# Antibody Fv design against Listeria booriae acyl carrier protein

Target, acyl carrier protein from Listeria booriae: MKNNIDNIIIKAIEKVTRNYNVLELNEDDTLEAFGIKSILLFSFITELESSLNIEFNPIDISPLNFESISAVRLLIKKYVTSI

Starting Fv (heavy H: and light L: residues numbered sequentially along each chain; unprefixed residues are the target's): VH: QVQLQESGPGLVKPSETLSLTCTVSGGSLNGYRTYGGWIRQPPGKGLEWIGSISPSGTANYNPSLKSRVTISVDTSKNQFSLKMNSMTAADTAVYYCARIKAISSSEDDPSPSSLVLYWGQGTLVTVSS VL: QSALTQPPSVSGAPGQRVAISCTGSSAITGAGFVAHWYQQLPRTAPKLLIYGNTNRRSGVPDRFSGSQSGTSASLVITGLQPEDEADYFCQSNDHSLNALVFGTGTKVTVL

Predicted structure:
Amino acid sequence: MKNNIDNIIIKAIEKVTRNYNVLELNEDDTLEAFGIKSILLFSFITELESSLNIEFNPIDISPLNFESISAVRLLIKKYVTSI
Amino acid sequence: QVQLQESGPGLVKPSETLSLTCTVSGGSLNGYRTYGGWIRQPPGKGLEWIGSISPSGTANYNPSLKSRVTISVDTSKNQFSLKMNSMTAADTAVYYCARIKAISSSEDDPSPSSLVLYWGQGTLVTVSS
Amino acid sequence: QSALTQPPSVSGAPGQRVAISCTGSSAITGAGFVAHWYQQLPRTAPKLLIYGNTNRRSGVPDRFSGSQSGTSASLVITGLQPEDEADYFCQSNDHSLNALVFGTGTKVTVL
Repeated sequence: MKNNIDNIIIKAIEKVTRNYNVLELNEDDTLEAFGIKSILLFSFITELESSLNIEFNPIDISPLNFESISAVRLLIKKYVTSI
Repeated sequence: QVQLQESGPGLVKPSETLSLTCTVSGGSLNGYRTYGGWIRQPPGKGLEWIGSISPSGTANYNPSLKSRVTISVDTSKNQFSLKMNSMTAADTAVYYCARIKAISSSEDDPSPSSLVLYWGQGTLVTVSS
Repeated sequence: QSALTQPPSVSGAPGQRVAISCTGSSAITGAGFVAHWYQQLPRTAPKLLIYGNTNRRSGVPDRFSGSQSGTSASLVITGLQPEDEADYFCQSNDHSLNALVFGTGTKVTVL
């Protein structure tokens, strides 16, 4: 799969929030701005794991790694480039 | 940053075929709910959508142009192309390649709305003998 | 004829408000009217301003706003600036033809 991290993030946001108006991901965007907060964050993480065929280490599931789009991109890169 | 660049001849003789290529940089053609597209604008006039193509090669065309237009995609080169047969003076226009994005208002939207997210800078094609 | 109709021109002095209407035919509005708006500065490519009727693209000033009601959409520019002088196009989809349709275009003149 070509590296298309943003497409995976957008698809996960759409599936979890049912907000199909996600146009693009800006670096400073928060997940909360897209409607991912509280219990939906767990669903978002699960959707990322399914889409990437990975399992995040529990220590990586932290508020800091999911506070912004840029943080989520960095976390995903850690797992897709570590093989 | 995604950028699109048109390439091809600026002058086409009447009855000949226009051939344009759009090269995408700063991103992949394989985008979620994204399409390559072609839009033209005669000098001093409005915008006309010519057609769109999915990364898998499925194309949709403006019905008024469909009989003489072919759009194709080459994902290995991150490019898509336009061929338009039987050019006339009425086809003189600025031709833009485009990256089109589909969005929806709800999960079961049977008619998603498509918009132009990124535009190339445009290339003037003049049809003249 | 055109499925999306706009006034040919509107004008205003700096600081004033201008509004641009975009009225769609049933082929455009039958499944619910969703309009997108583009600004085209002289001798440049269009750029997306407003999408999904009301959403501003990142980097677009908040003096630009969009709305939709019935078969009509509107782009409003408040606090009009000289650099807002441009052509503005609405765009939607003909769902029966799976086609993109552009409005007739509106020239905004800053007096």

All structures were modelled, and every binding outcome is a prediction drawn from those models rather than a measurement.

## Round 1: H:Tyr32Phe + H:Leu117Asp

H:Tyr32, in CDR-H1, lay against helical Asn7, Ile10, Lys11 and Glu14, hydrogen-bonding to Glu14 and, through its backbone, to Asn7. H:Leu117, in CDR-H3, packed against Leu23 in a target loop.

Taken together, the changes were predicted to disfavor binding. No reliable pose emerged, but losing the tyrosine hydroxyl or placing a charge beside hydrophobic Leu23 could each have been costly. The starting Fv remained the working design.

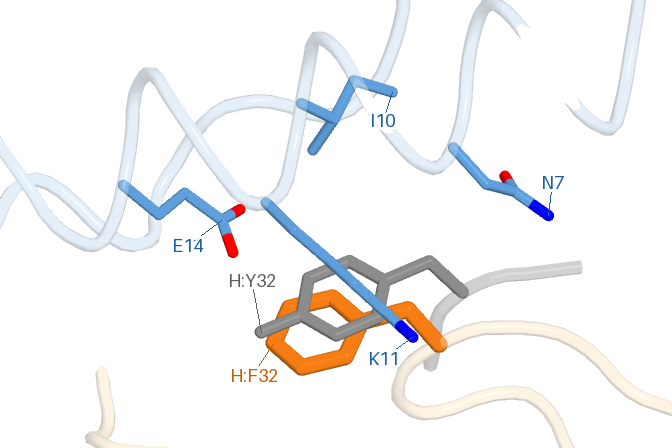
H:Tyr32Phe beside Asn7, Ile10, Lys11 and Glu14, with the old side chain gray, the new one orange and target residues blue. Here and below, any dashes link polar atoms that lie close in one sampled model; a bond that most other predictions lack is treated as absent in the text.

## Round 2: H:Tyr32Trp + H:Arg33Asn

H:Tyr32 spanned the helix face, while neighboring H:Arg33 only grazed Glu14 and Tyr20.

Relative to the working design, the pair weakened the predicted association and was dropped. The variant could not be placed with confidence. Tryptophan may have fitted poorly, or a positive charge near Glu14 may have been missed.

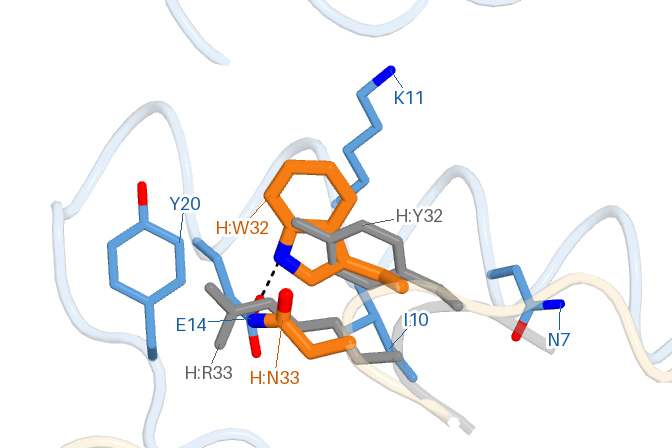
H:Tyr32Trp + H:Arg33Asn with Asn7, Ile10, Lys11, Glu14 and Tyr20.

## Round 3: H:Asn30Tyr + H:Tyr32His

Both original CDR-H1 residues made backbone hydrogen bonds to Asn7, and H:Tyr32 also bonded to Glu14.

For this variant, predicted binding persisted about unchanged, and the working design stayed. H:Tyr30 merely brushed Asn7. H:His32 kept both hydrogen bonds but packed only against Asn7 and Ile10, while H:Arg33 gained a salt bridge to Glu14. A compact ring able to donate a hydrogen bond seemed tolerable, with the new bridge perhaps offsetting lost contacts.

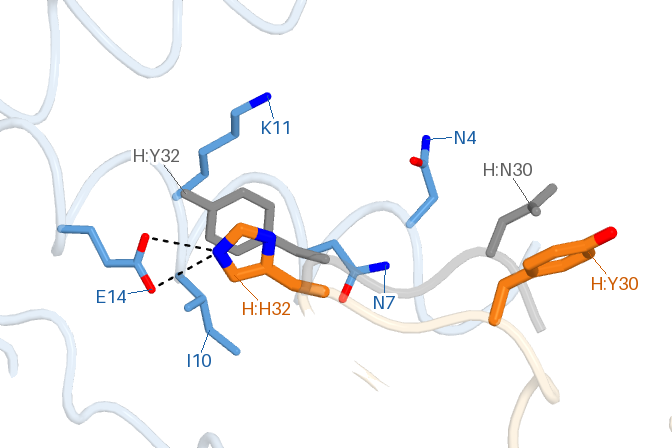
H:Asn30Tyr + H:Tyr32His with Asn4, Asn7, Ile10, Lys11 and Glu14.

## Round 4: H:Tyr32Asp + H:Leu115Ile

H:Tyr32 covered Ile10 and reached Glu14; H:Leu115, in CDR-H3, rested against Leu23.

In the model, these changes weakened binding, and neither was kept. With no dependable pose, the reason was uncertain. Aspartate would remove the ring and put a negative charge near Glu14, though isoleucine's different branching could also have mattered.

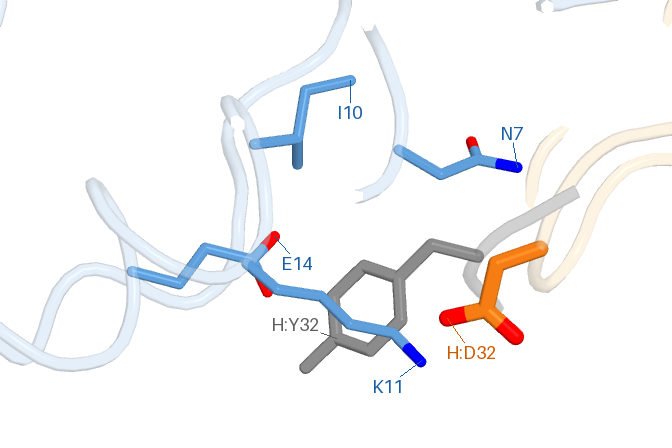
H:Tyr32Asp with Asn7, Ile10, Lys11 and Glu14.

## Round 5: H:Gly27Ser + H:Ser104Gly

H:Gly27, in CDR-H1, had no consistent target contact. H:Ser104, in CDR-H3, shared a backbone-to-backbone hydrogen bond with Tyr20.

The combination appeared to favor binding in the prediction and became the working design. H:Gly104 kept that bond, H:Ser27 grazed Asn3, and H:Ser28 gained a backbone hydrogen bond to Asn3. H:Glu107 stopped packing against Tyr20. Glycine may have let the loop meet Tyr20 with less strain, although H:Ser27 could also have contributed.

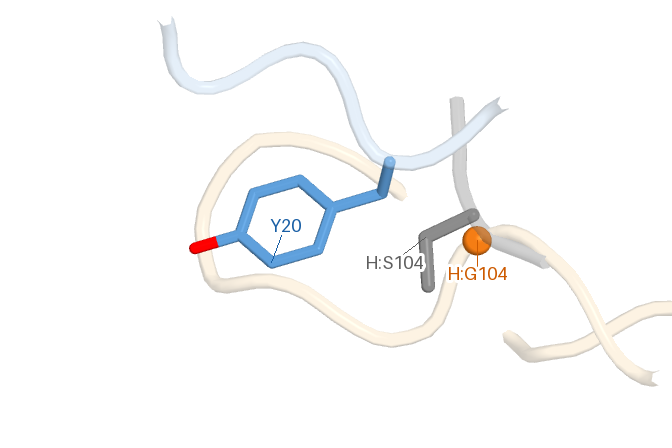
H:Ser104Gly beside Tyr20.

## Round 6: H:Ser105Asn + L:Arg57Gly

H:Ser105 lightly touched Tyr20, and L:Arg57, in CDR-L2, formed a salt bridge with Glu24.

Compared with the working design, the modelled association was weaker, so the pair was set aside. H:Asn105 touched Tyr20 just as lightly, while L:Gly57 made no lasting contact. The missing salt bridge was the likelier cause.

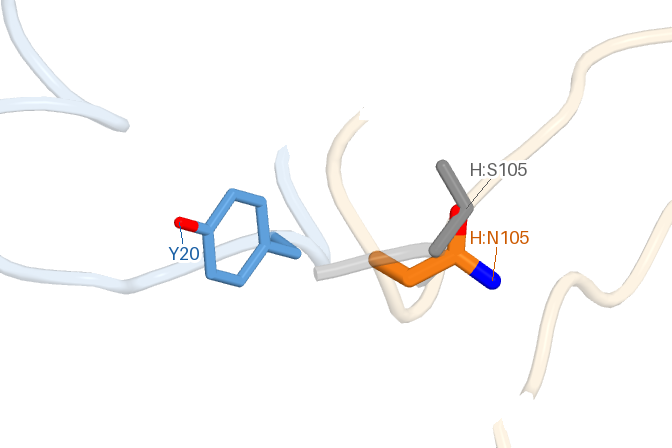
H:Ser105Asn beside Tyr20.

## Round 7: H:Ser27Gln + L:Asn55Ser

H:Ser27 skimmed Asn3, and L:Asn55, in CDR-L2, skimmed Asn21.

Predicted binding stayed about the same, and neither change was adopted. Neither new residue held a target contact, suggesting that these peripheral touches were worth little.

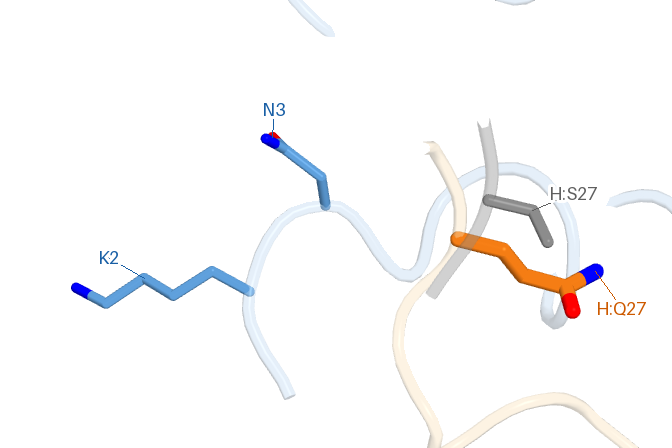
H:Ser27Gln near Lys2 and Asn3.

## Round 8: H:Ile103Leu + H:Gly104Ile

In CDR-H3, H:Ile103 packed against Asn21, and H:Gly104 bonded to the Tyr20 backbone.

These changes reduced computed binding and were discarded. H:Leu103 still packed against Asn21. H:Ile104 and H:Glu107 now lay against Tyr20, but the backbone bond was gone. A branched side chain at H:104 may have shifted the loop, trading that bond for less useful packing.

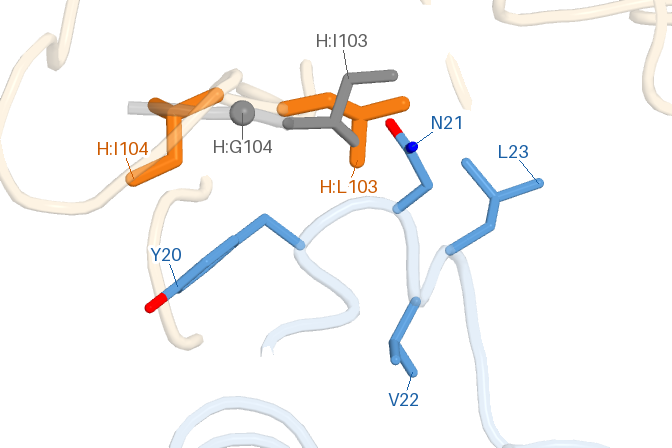
H:Ile103Leu + H:Gly104Ile with Tyr20, Asn21, Val22 and Leu23.

## Round 9: H:Gly104Met + H:Ser106Trp

H:Gly104 held the backbone bond to Tyr20, and H:Ser106 packed against the same residue.

Together, the changes were predicted to disfavor binding strongly and were not kept. H:Met104 packed against Tyr20 without the bond, H:Trp106 scarcely reached it, and H:Glu107 packing returned. Two large side chains probably kept this stretch from approaching closely.

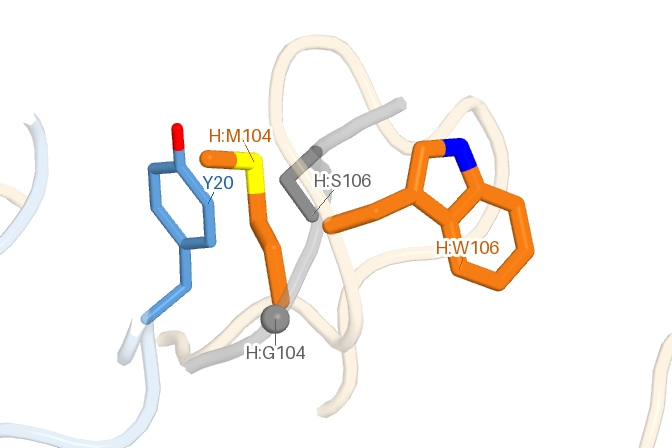
H:Gly104Met + H:Ser106Trp beside Tyr20.

## Round 10: H:Ala59Thr + H:Gly104Ser

H:Ala59, in CDR-H2, had no regular target contact, whereas H:Gly104 bonded to Tyr20.

The pair weakened the predicted association, leaving the working design in place. H:Thr59 also stayed off the target. H:Ser104 only brushed Tyr20 and Asn21, and H:Glu107 again packed against Tyr20. Serine had supported the backbone bond in the starting Fv, so glycine probably made it more dependable without being strictly required.

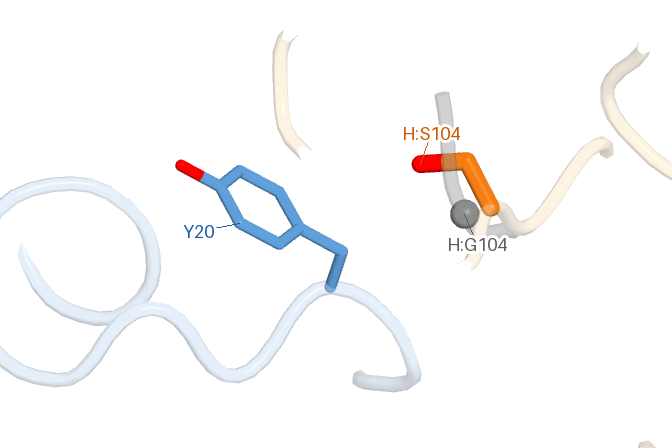
H:Gly104Ser beside Tyr20.

## Round 11: H:Lys101Ala + L:Asn55Gln

H:Lys101, in CDR-H3, packed against Leu23, and L:Asn55 grazed Asn21.

For this variant, predicted binding deteriorated, and it was dropped. H:Ala101 hardly reached Leu23, and L:Gln55 made no stable contact. H:Ile103 gained packing against Leu23, but H:Tyr32 lost its packing against Glu14. Lysine's long aliphatic stem probably provided cover that alanine could not.

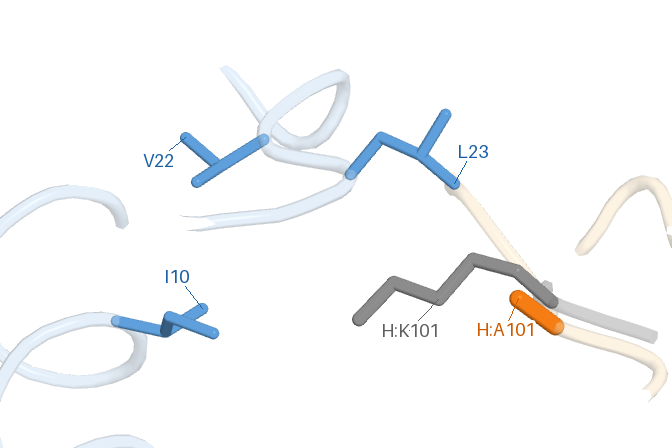
H:Lys101Ala with Ile10, Val22 and Leu23.

## Round 12: H:Gly31Met + L:Ser58Thr

H:Gly31, in CDR-H1, made faint contact with Asn3 and Asn7, as did L:Ser58, in CDR-L2, with Asn26.

In the model, the pair strengthened binding, and it was carried forward. H:Met31 packed against Asn3 and L:Thr58 hydrogen-bonded to Asn26, although H:Ser28 lost its bond to Asn3. Methionine offered reach, and threonine's methyl may have oriented its hydroxyl; either could explain the gain.

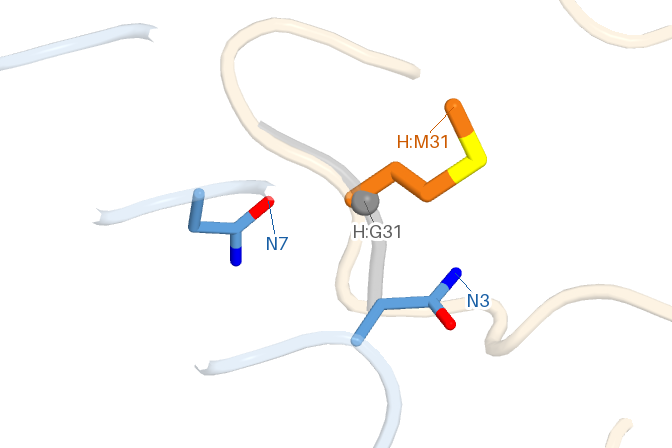
H:Gly31Met with Asn3 and Asn7.

## Round 13: H:Asn30Arg + L:Arg57Phe

H:Asn30 made a backbone bond to Asn7. L:Arg57 bridged to Glu24 and by now also packed against Leu23.

Taken together, the changes were expected to disfavor binding greatly and were discarded. H:Arg30 preserved the backbone bond, and L:Phe57 packed against Leu23 and Glu24 without a salt bridge. As in round 6, removing the charge partner of Glu24 was the likeliest cause, and aromatic packing apparently could not compensate.

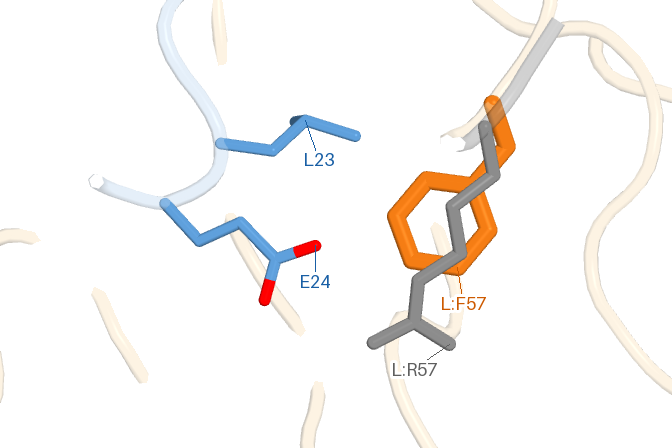
L:Arg57Phe with Leu23 and Glu24.

## Round 14: H:Ile103Lys + H:Ser105Thr

In the working design, H:Ile103 now only brushed Tyr20, Asn21 and Leu23, while H:Ser105 packed against Tyr20.

The modelled association weakened, and neither change was retained. H:Lys103 packed against Tyr20 and Asn21, but H:Thr105 only grazed Tyr20. Packing of H:Met31 against Asn3 and L:Arg57 against Leu23 disappeared. A charge at H:103 or branching at H:105 may have unsettled the fit.

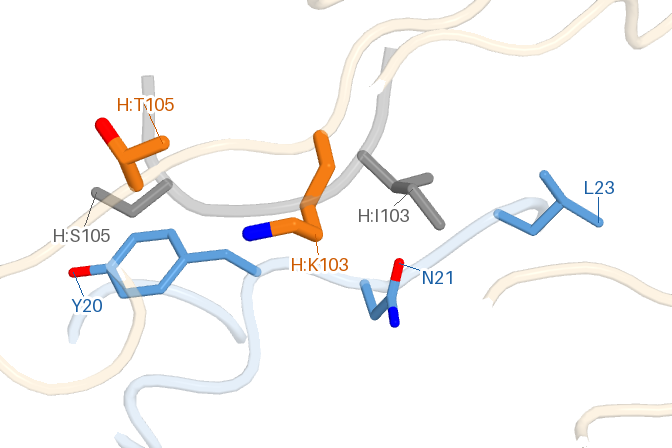
H:Ile103Lys + H:Ser105Thr with Tyr20, Asn21 and Leu23.

## Round 15: H:Lys101Ser + H:Tyr118Asn

H:Lys101 lay against Leu23, and H:Tyr118, also in CDR-H3, hydrogen-bonded to Glu24.

Predicted binding deteriorated sharply, so the working design stood. H:Ser101 scarcely touched Leu23, H:Asn118 lost steady contact with the target, and L:Arg57 no longer packed against Leu23. H:Met31 gained packing against Asn7, but both shortened side chains probably left the target loop poorly held.

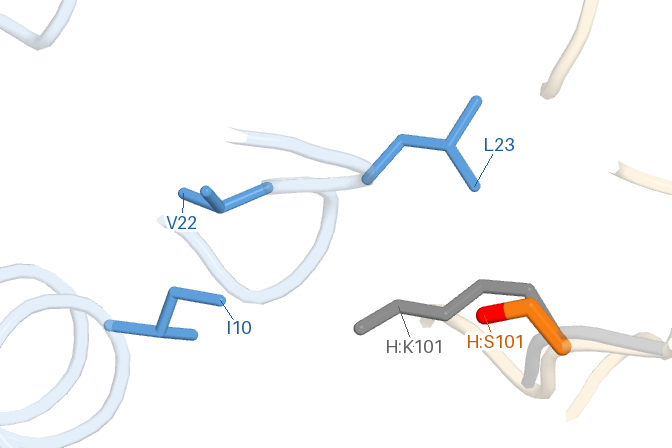
H:Lys101Ser with Ile10, Val22 and Leu23.

## Round 16: H:Ile103Leu + L:Tyr51Trp

H:Ile103 sat loosely by Tyr20, Asn21 and Leu23. Framework residue L:Tyr51 packed against Leu23.

These changes strengthened computed binding and joined the working design. H:Leu103 and L:Trp51 each packed against both Asn21 and Leu23, probably enclosing the loop more fully. H:Ser28 regained its bond to Asn3, while H:Met31 and L:Arg57 lost their packing against Asn3 and Leu23, respectively. H:Leu103 had also appeared in round 8, where its partner change may explain the decline; its own contribution was never isolated.

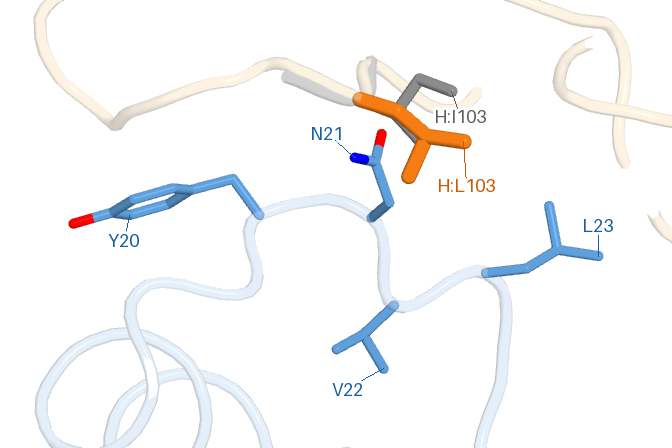
H:Ile103Leu with Tyr20, Asn21, Val22 and Leu23.

## The best design and what the target wants

The best design carried H:Gly27Ser + H:Gly31Met + H:Ile103Leu + H:Ser104Gly + L:Tyr51Trp + L:Ser58Thr. It was predicted to bind far better than the start, with moderate confidence in the modelled interface.

Final Fv: VH: QVQLQESGPGLVKPSETLSLTCTVSGSSLNMYRTYGGWIRQPPGKGLEWIGSISPSGTANYNPSLKSRVTISVDTSKNQFSLKMNSMTAADTAVYYCARIKALGSSEDDPSPSSLVLYWGQGTLVTVSS VL: QSALTQPPSVSGAPGQRVAISCTGSSAITGAGFVAHWYQQLPRTAPKLLIWGNTNRRTGVPDRFSGSQSGTSASLVITGLQPEDEADYFCQSNDHSLNALVFGTGTKVTVL

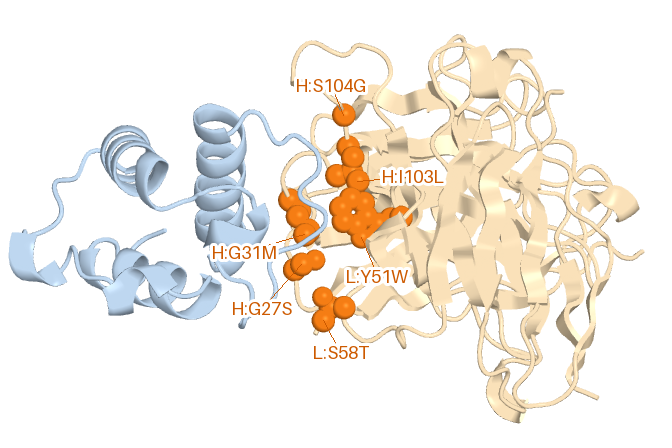
The whole final complex, with the target pale blue, the binder pale orange and side chains that differ from the start as orange spheres.

Because changes came in pairs, single-position preferences remained inferences. Along the helix, the predictions favored a hydrogen-bonding ring at H:32, tyrosine or possibly histidine, covering Ile10 and reaching Glu14. H:Arg33 supplied a salt bridge to Glu14, while the backbones of H:Ser28, H:Asn30 and H:Tyr32 bonded to Asn3 and Asn7.

On the target loop, they favored hydrophobic enclosure of Leu23 by H:Leu103, H:Leu115, H:Leu117, L:Leu48 and L:Trp51. Tyr20 suited small residues at H:104 to H:106, especially glycine at H:104 for the backbone bond. Glu24 called for the positive charge of L:Arg57, and Asn26 suited the hydroxyl of L:Thr58.

The predictions argued against bulk beside Tyr20, removal of L:Arg57, and phenylalanine, tryptophan or aspartate at H:32. They also cautioned against new charges at H:103 or H:117 and against shortening H:Lys101 or H:Tyr118, although these last two residues were no longer among the main contacts in the final model.